# Side-chain swaps in a nanobody against a bacterial carrier domain-containing protein

Target sequence: MPDSEIEPLLDFIRRRLLKQNGVRVDADTPLFERRLIDSINILYLIGYVEKALGRRLTDDEIVMSNFRSARVIATTFLRG

Starting nanobody: QVQLAETGGGLVQPGGARTLSCAASESIDSLFLMGWYRQAPGKPRELVAEITHEGGTRYGDSLKGRFTISRDNAANTVNLQMNNLAPEDTALYYCNAFRVLSGRNYDYWGQGTQVTVSS

Predicted starting complex, target first:
């Protein structure tokens, strides 16, 4: 159930955000600790979530704890 | 279904310039990403440039600032300015659009436009 909702997000991260082949990312990979999230990558993640939701995120929603992994992003914003 | 139409390909001399244009059948504001990829014979398809609906840009590593992507909202196109072209830039150039919906992502591709840099 959560993994099927996470998979489109993981596909986006793997194909569009990661420049280095061989970096493994799964649902629980901490995105901050490997410099997988920088200022440009965060904007891509926010944009992805906003398009999936059909609305803009608020400043309170745009906090690093909400973006720390694909699972957190999906369960926080994309549950269905 | 989003349809993408590329124009601007053709034969160009080394050192020359070209602008590719990609027209979309829907507003480019409704698409999360648009961009250009290229594929030379015997090589994998590679990112050339992409641009978000809000104007953020990203470029392929091998291009070193020779190419610039931009949006033209009035024309509803995404354009690629290519400068200082070399034979290594010879490839079929594809427009790509990436749409995000909850639970599902969609990729759309144009038919491609050939850019050939004479040797």

The site on this carrier domain-containing protein is mostly helical. The target's Phe12, Tyr44 and Tyr48 offer aromatic surface, bordered by the positive charges of Arg15, Arg16 and Lys51. All structures and binding outcomes here come from computer prediction, and none is measured.

Residues are numbered sequentially along each chain, without an antibody numbering scheme. Every swap is in the nanobody, and each variant is compared with the parent sequence, the best design up to that point.

## L33I/E50Q

What happens with L33I in CDR1 and E50Q in CDR2?

Result: The pair is expected to reduce affinity sharply, and no reliable complex emerges. In the parent, both residues rest against the target's Tyr44, and the binder's Glu50 forms a salt bridge with target Arg16. Neutral glutamine cannot keep that charge pairing, a plausible cause of the loss.

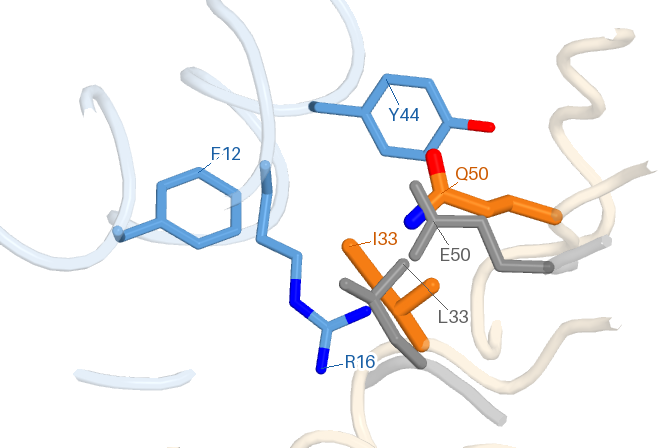
L33I/E50Q near target Phe12, Arg16 and Tyr44, with old side chains gray, new ones orange and target residues blue. Throughout, dashed lines are the polar contacts of just the one model drawn; some don't hold up in repeat predictions, and the text doesn't count them.

## F98W/D107Y

How does CDR3 respond to F98W/D107Y?

Result: This variant comes out far behind in the prediction, with no dependable binding mode. The binder's Phe98 normally lies against target Phe12 and Arg16, while its Asp107 pairs with Arg15 and Arg16. Tryptophan may crowd the first site, and tyrosine removes the charge at the second.

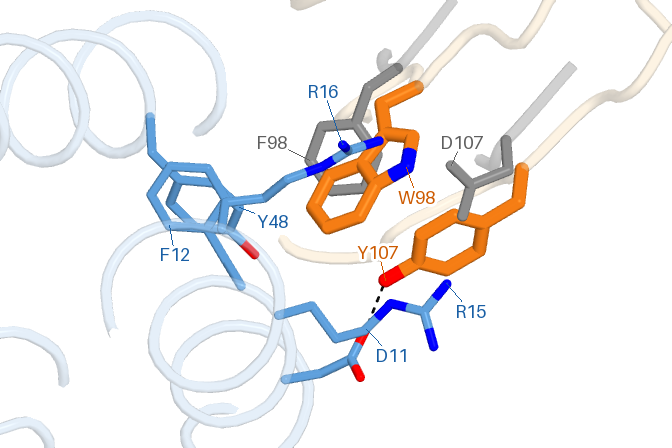
F98W/D107Y beside target Phe12, Arg15 and Arg16.

## F98W/D107S

And F98W with the smaller D107S?

Result: Again, a large drop in affinity is expected, and the placement is uncertain. Bulk at position 107 cannot explain both outcomes. The shared tryptophan, the missing negative charge or both may be responsible.

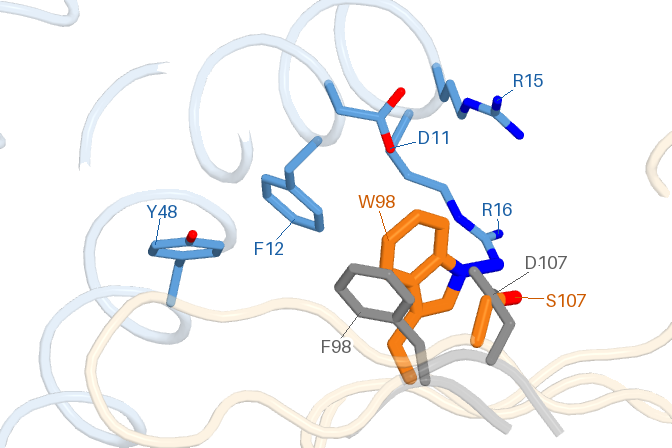
F98W/D107S with target Phe12, Arg15 and Arg16.

## H53Y/G56I

What do H53Y/G56I do in CDR2?

Result: They are expected to enhance affinity, and the variant becomes the parent sequence. Tyr53 keeps histidine's contact with target Lys51, adds Gly47 and hydrogen-bonds to the target's Glu50. Ile56 covers target Leu43 and Tyr44, where glycine makes no lasting contact. The binder's Arg58 also gains a hydrogen bond to target Asn41. Either swap could contribute by covering more of the helix.

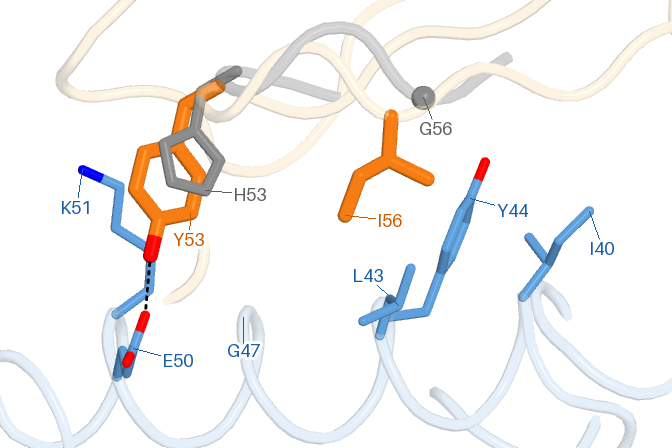
H53Y/G56I along target Leu43, Tyr44, Gly47, Glu50 and Lys51.

## F32Q/S102R

How do F32Q in CDR1 and S102R in CDR3 fare?

Result: The prediction puts them behind the parent. The binder's Phe32 nestles among target Phe12, Tyr44, Gly47, Tyr48 and Lys51. Glutamine hydrogen-bonds to the Tyr44 backbone but stops packing against that residue and Gly47, perhaps a poor trade in this largely nonpolar spot. Arg102 finds no stable partner, whereas serine grazes target Ala52.

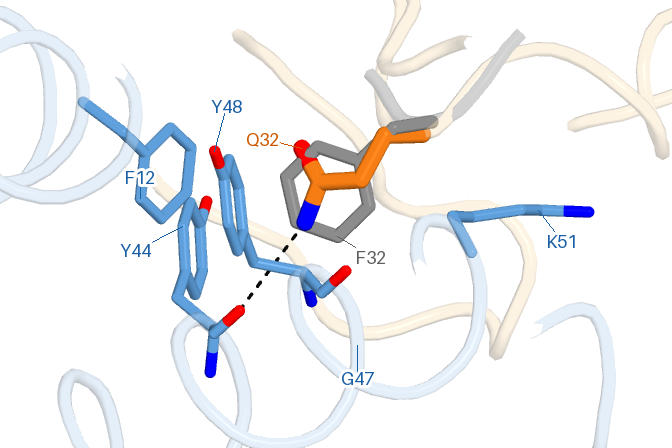
F32Q among target Phe12, Tyr44, Gly47, Tyr48 and Lys51.

## Y53D/I56G

What follows from Y53D/I56G in CDR2?

Result: Predicted affinity is essentially unchanged, so the parent stays. Asp53 trades tyrosine's packing and hydrogen bond for a salt bridge with target Lys51. Gly56 gives up target Leu43 and only brushes Tyr44. The new charge pair may offset the lost packing.

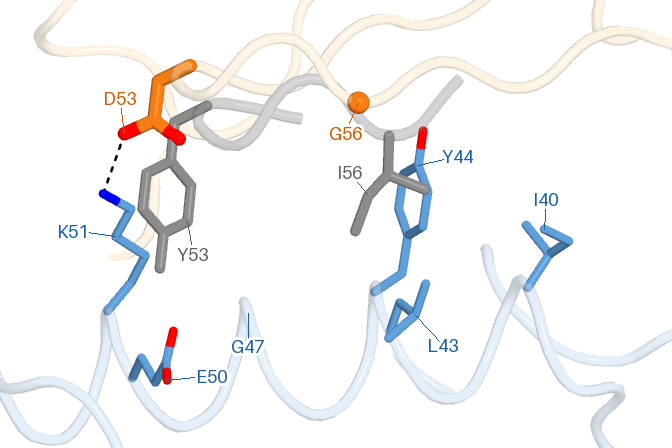
Y53D/I56G near target Leu43, Tyr44 and Lys51.

## L33I/G103F

What if L33I accompanies G103F in CDR3?

Result: The pair comes out ahead in the prediction and is carried forward. Ile33 keeps target Tyr44 and exchanges Arg16 for Phe12. Gly103 only skims the start of the target chain, but Phe103 reaches a hydrophobic patch of target Ala52, Leu53 and Leu78, a plausible source of gain. Isoleucine's acceptance here points toward E50Q as the earlier liability, although the backgrounds differ.

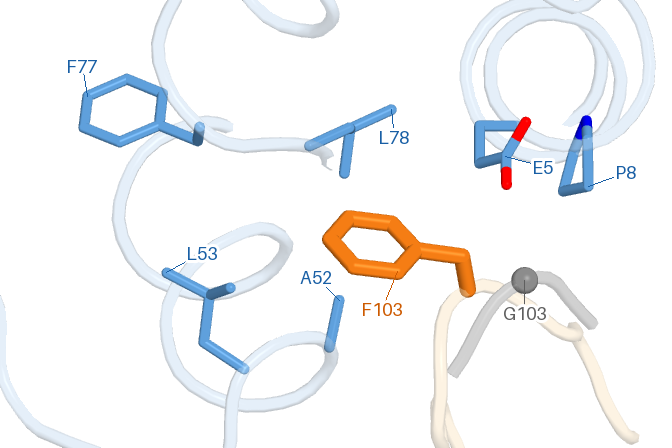
G103F beside target Ala52, Leu53 and Leu78.

## T52D/F103N

Where do T52D in CDR2 and F103N leave the design?

Result: They leave it far behind in the prediction. Asp52 still touches target Tyr44, but puts a charge where threonine meets the ring. Asn103 leaves the hydrophobic patch and just grazes target Pro8. The binder's Phe32 also loses its packing against Tyr44, and its Glu50 loses a hydrogen bond there. Both swaps may hurt by making packing positions more polar.

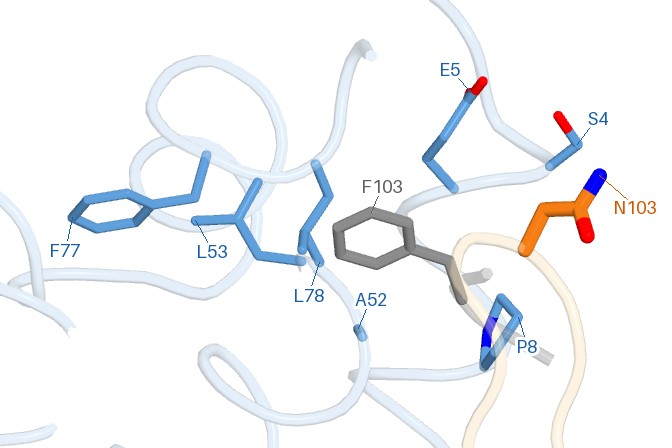
F103N with target Pro8, Ala52, Leu53 and Leu78.

## R58L/N105R

What is the effect of R58L in CDR2 with N105R in CDR3?

Result: Affinity is expected to fall steeply, and the model finds no convincing arrangement. The parent's Arg58 hydrogen-bonds to target Asn41 and the Arg16 backbone, while its Asn105 bonds to Tyr48 and the Pro8 backbone. Leucine's side chain cannot form such bonds, and arginine may be too long to replace asparagine.

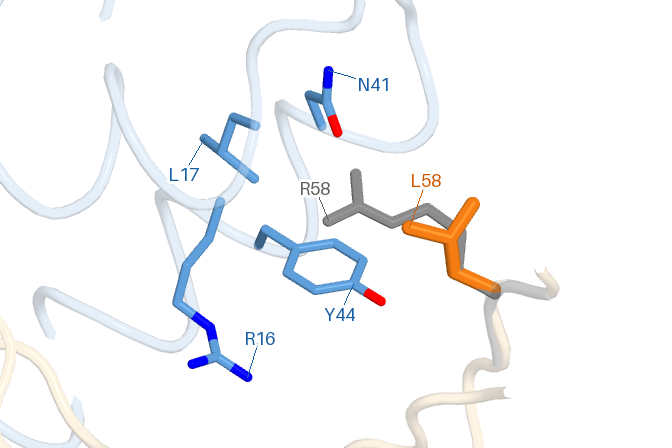
R58L overlaid on the parent's pose, near target Arg16, Asn41 and Tyr44.

## I33M/N105V

How does the nanobody take I33M/N105V?

Result: The prediction places it well behind, without a trustworthy pose. Flexible methionine may fit target Phe12 and Tyr44 less snugly than isoleucine, and valine lacks the amide that links the binder's Asn105 to target Pro8 and Tyr48.

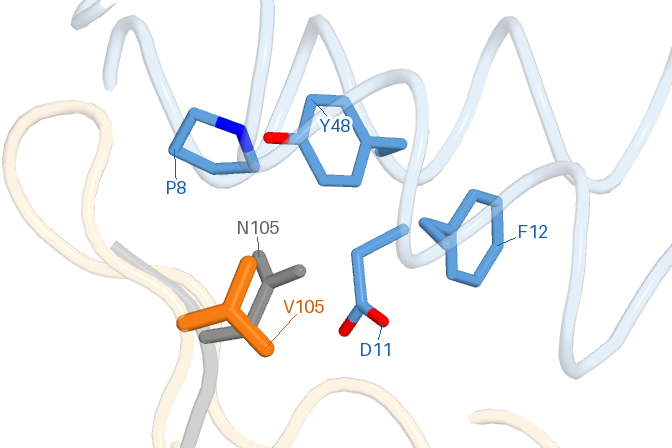
N105V near target Pro8, Phe12 and Tyr48.

## N96I/N105I

What about N96I/N105I, both in CDR3?

Result: These swaps are expected to reduce affinity greatly, and the complex is unresolved. They remove Asn96's hydrogen bond to target Arg16 along with those of Asn105. Every Asn105 replacement so far fares badly, suggesting that its small amide matters, though each comes with another swap.

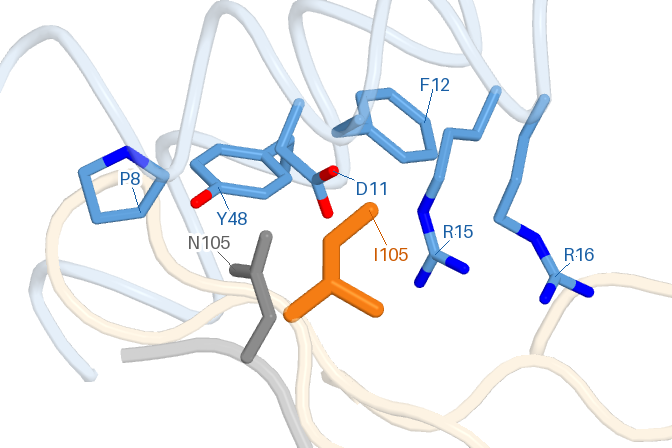
N105I superimposed on the parent's pose, with target Pro8, Phe12 and Tyr48.

## D29Y/F103W

What comes of D29Y in CDR1 together with F103W?

Result: A large loss of affinity is predicted, with no reliable placement. The binder's Asp29 bonds to target Lys51 through its backbone, which tyrosine could also do, so that contact does not explain the result. Tryptophan might be too large for the patch Phe103 occupies.

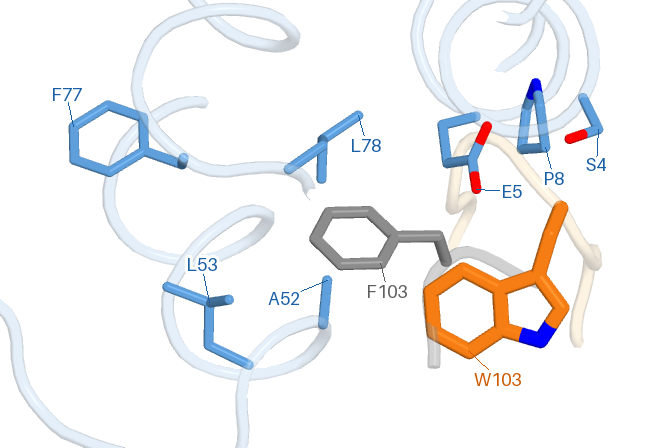
F103W laid onto the parent's pose, by target Ala52, Leu53 and Leu78.

## Y53G/F98N

How do the smaller residues of Y53G/F98N compare?

Result: They trail far behind in the prediction, and no settled pose emerges. Glycine removes Tyr53's side-chain contacts with target Gly47, Glu50 and Lys51. Asparagine offers target Phe12 and Arg16 much less surface than phenylalanine. Losing both rings probably costs too much packing.

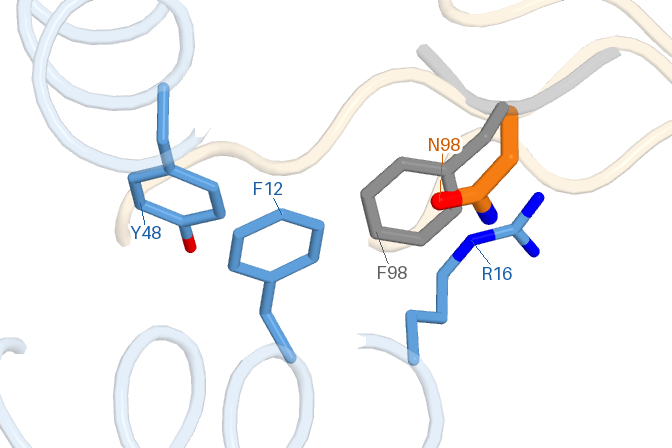
F98N overlaid on the parent's pose, beside target Phe12, Arg16 and Tyr48.

## S30L/Y53H

What happens when S30L in CDR1 joins Y53H?

Result: Expected affinity drops sharply, and the binding mode is uncertain. The binder's Ser30 only brushes target Lys51, and histidine may lose tyrosine's bond to the target's Glu50. Yet the starting design docks with His53, so Leu30 may share responsibility. The contacts leave this open.

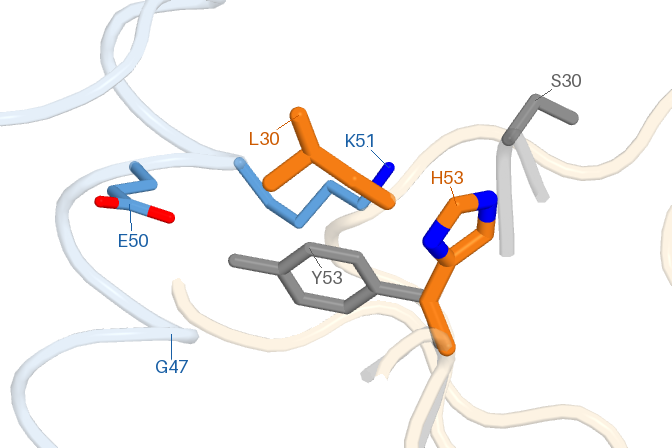
Y53H/S30L on the parent's pose, with target Gly47, Glu50 and Lys51.

## F32Y/F103Q

How does F32Y/F103Q perform?

Result: It is expected to reduce affinity. Tyr32 keeps all of phenylalanine's partners and adds a hydrogen bond to the target's Tyr44 backbone. Gln103 leaves target Ala52, Leu53 and Leu78 to bond with Glu5. The lost hydrophobic contact seems the likelier cause, though neither swap is tested alone.

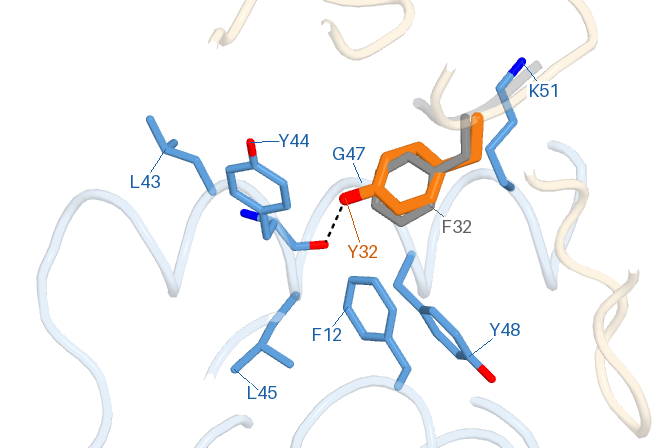
F32Y surrounded by target Phe12, Tyr44, Gly47, Tyr48 and Lys51.

## F32L/S102L

What do the leucines of F32L/S102L bring?

Result: This variant comes out ahead in the prediction and becomes the parent. Leu32 loses target Tyr44 but keeps Phe12, Gly47, Tyr48 and Lys51, so a ring appears unnecessary here. Leu102 packs against target Leu78, replacing serine's backbone hydrogen bond to Ala52. The binder's Phe103 shifts from target Ala52 and Leu78 toward Gly80. The new leucine pairing may help, but the credit cannot be divided.

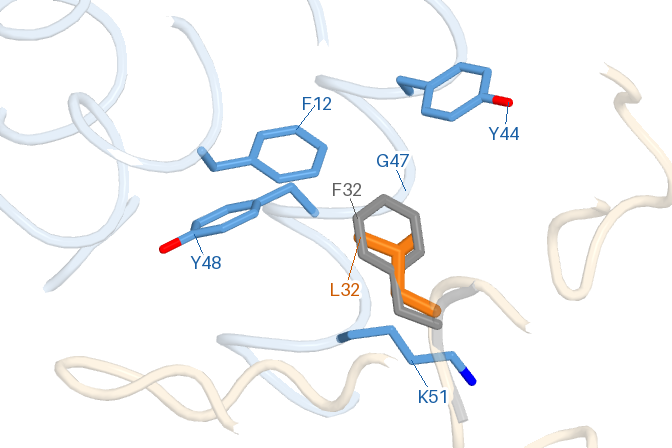
F32L among target Phe12, Tyr44, Gly47, Tyr48 and Lys51.

## Y53G/F98E

What does Y53G do alongside F98E?

Result: The pair is expected to reduce affinity severely, with no credible complex. Glutamate could in principle pair with target Arg16, but would poorly replace Phe98's ring against Phe12. Glycine again strips away Tyr53's contacts, so either swap may be responsible.

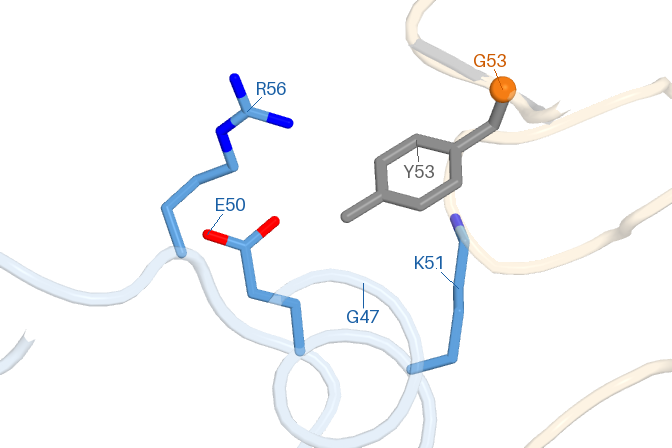
Y53G superimposed on the parent's pose, near target Gly47, Glu50 and Lys51.

## What does this target want from a binder?

The best design carries F32L/L33I/H53Y/G56I/S102L/G103F. It comes out far ahead of the start in the prediction, with a confidently modelled interface.

Final nanobody: QVQLAETGGGLVQPGGARTLSCAASESIDSLLIMGWYRQAPGKPRELVAEITYEGITRYGDSLKGRFTISRDNAANTVNLQMNNLAPEDTALYYCNAFRVLLFRNYDYWGQGTQVTVSS

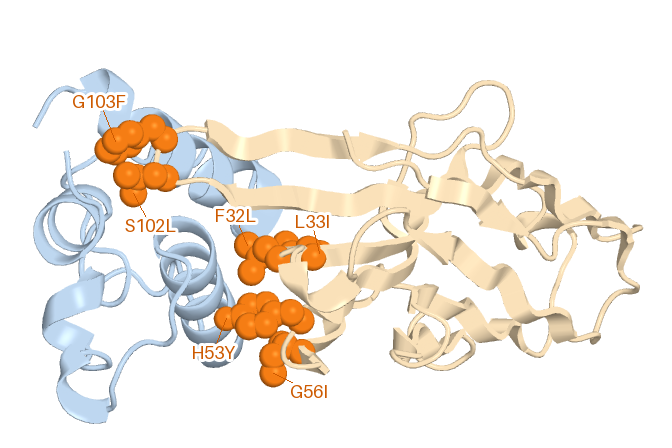
The final complex, with the target pale blue, the nanobody pale orange and side chains that differ from the start as orange spheres.

The predictions favor nonpolar binder residues over the target's aromatic face: Leu32, Ile33 and Phe98 around Phe12, Val100 against Tyr48, and Ile56 against Leu43 and Tyr44. They also favor hydrophobic Leu102 and Phe103 near the target's C-terminus. Binder position 53 suits tyrosine, although aspartate paired with target Lys51 does about as well alongside Gly56.

Polar contacts complete the modelled interface. The binder's Glu50 and Asp107 supply negative charge to target Arg16, its Arg58 and Asn96 hydrogen-bond to that same residue, and its Asn105 links to target Pro8 and Tyr48.

Because the swaps come in pairs, the warnings for individual positions are inferences. The predictions disfavor removing those charges and hydrogen bonds, replacing Phe98, putting glycine at 53, or placing polar amides at 32 or 103.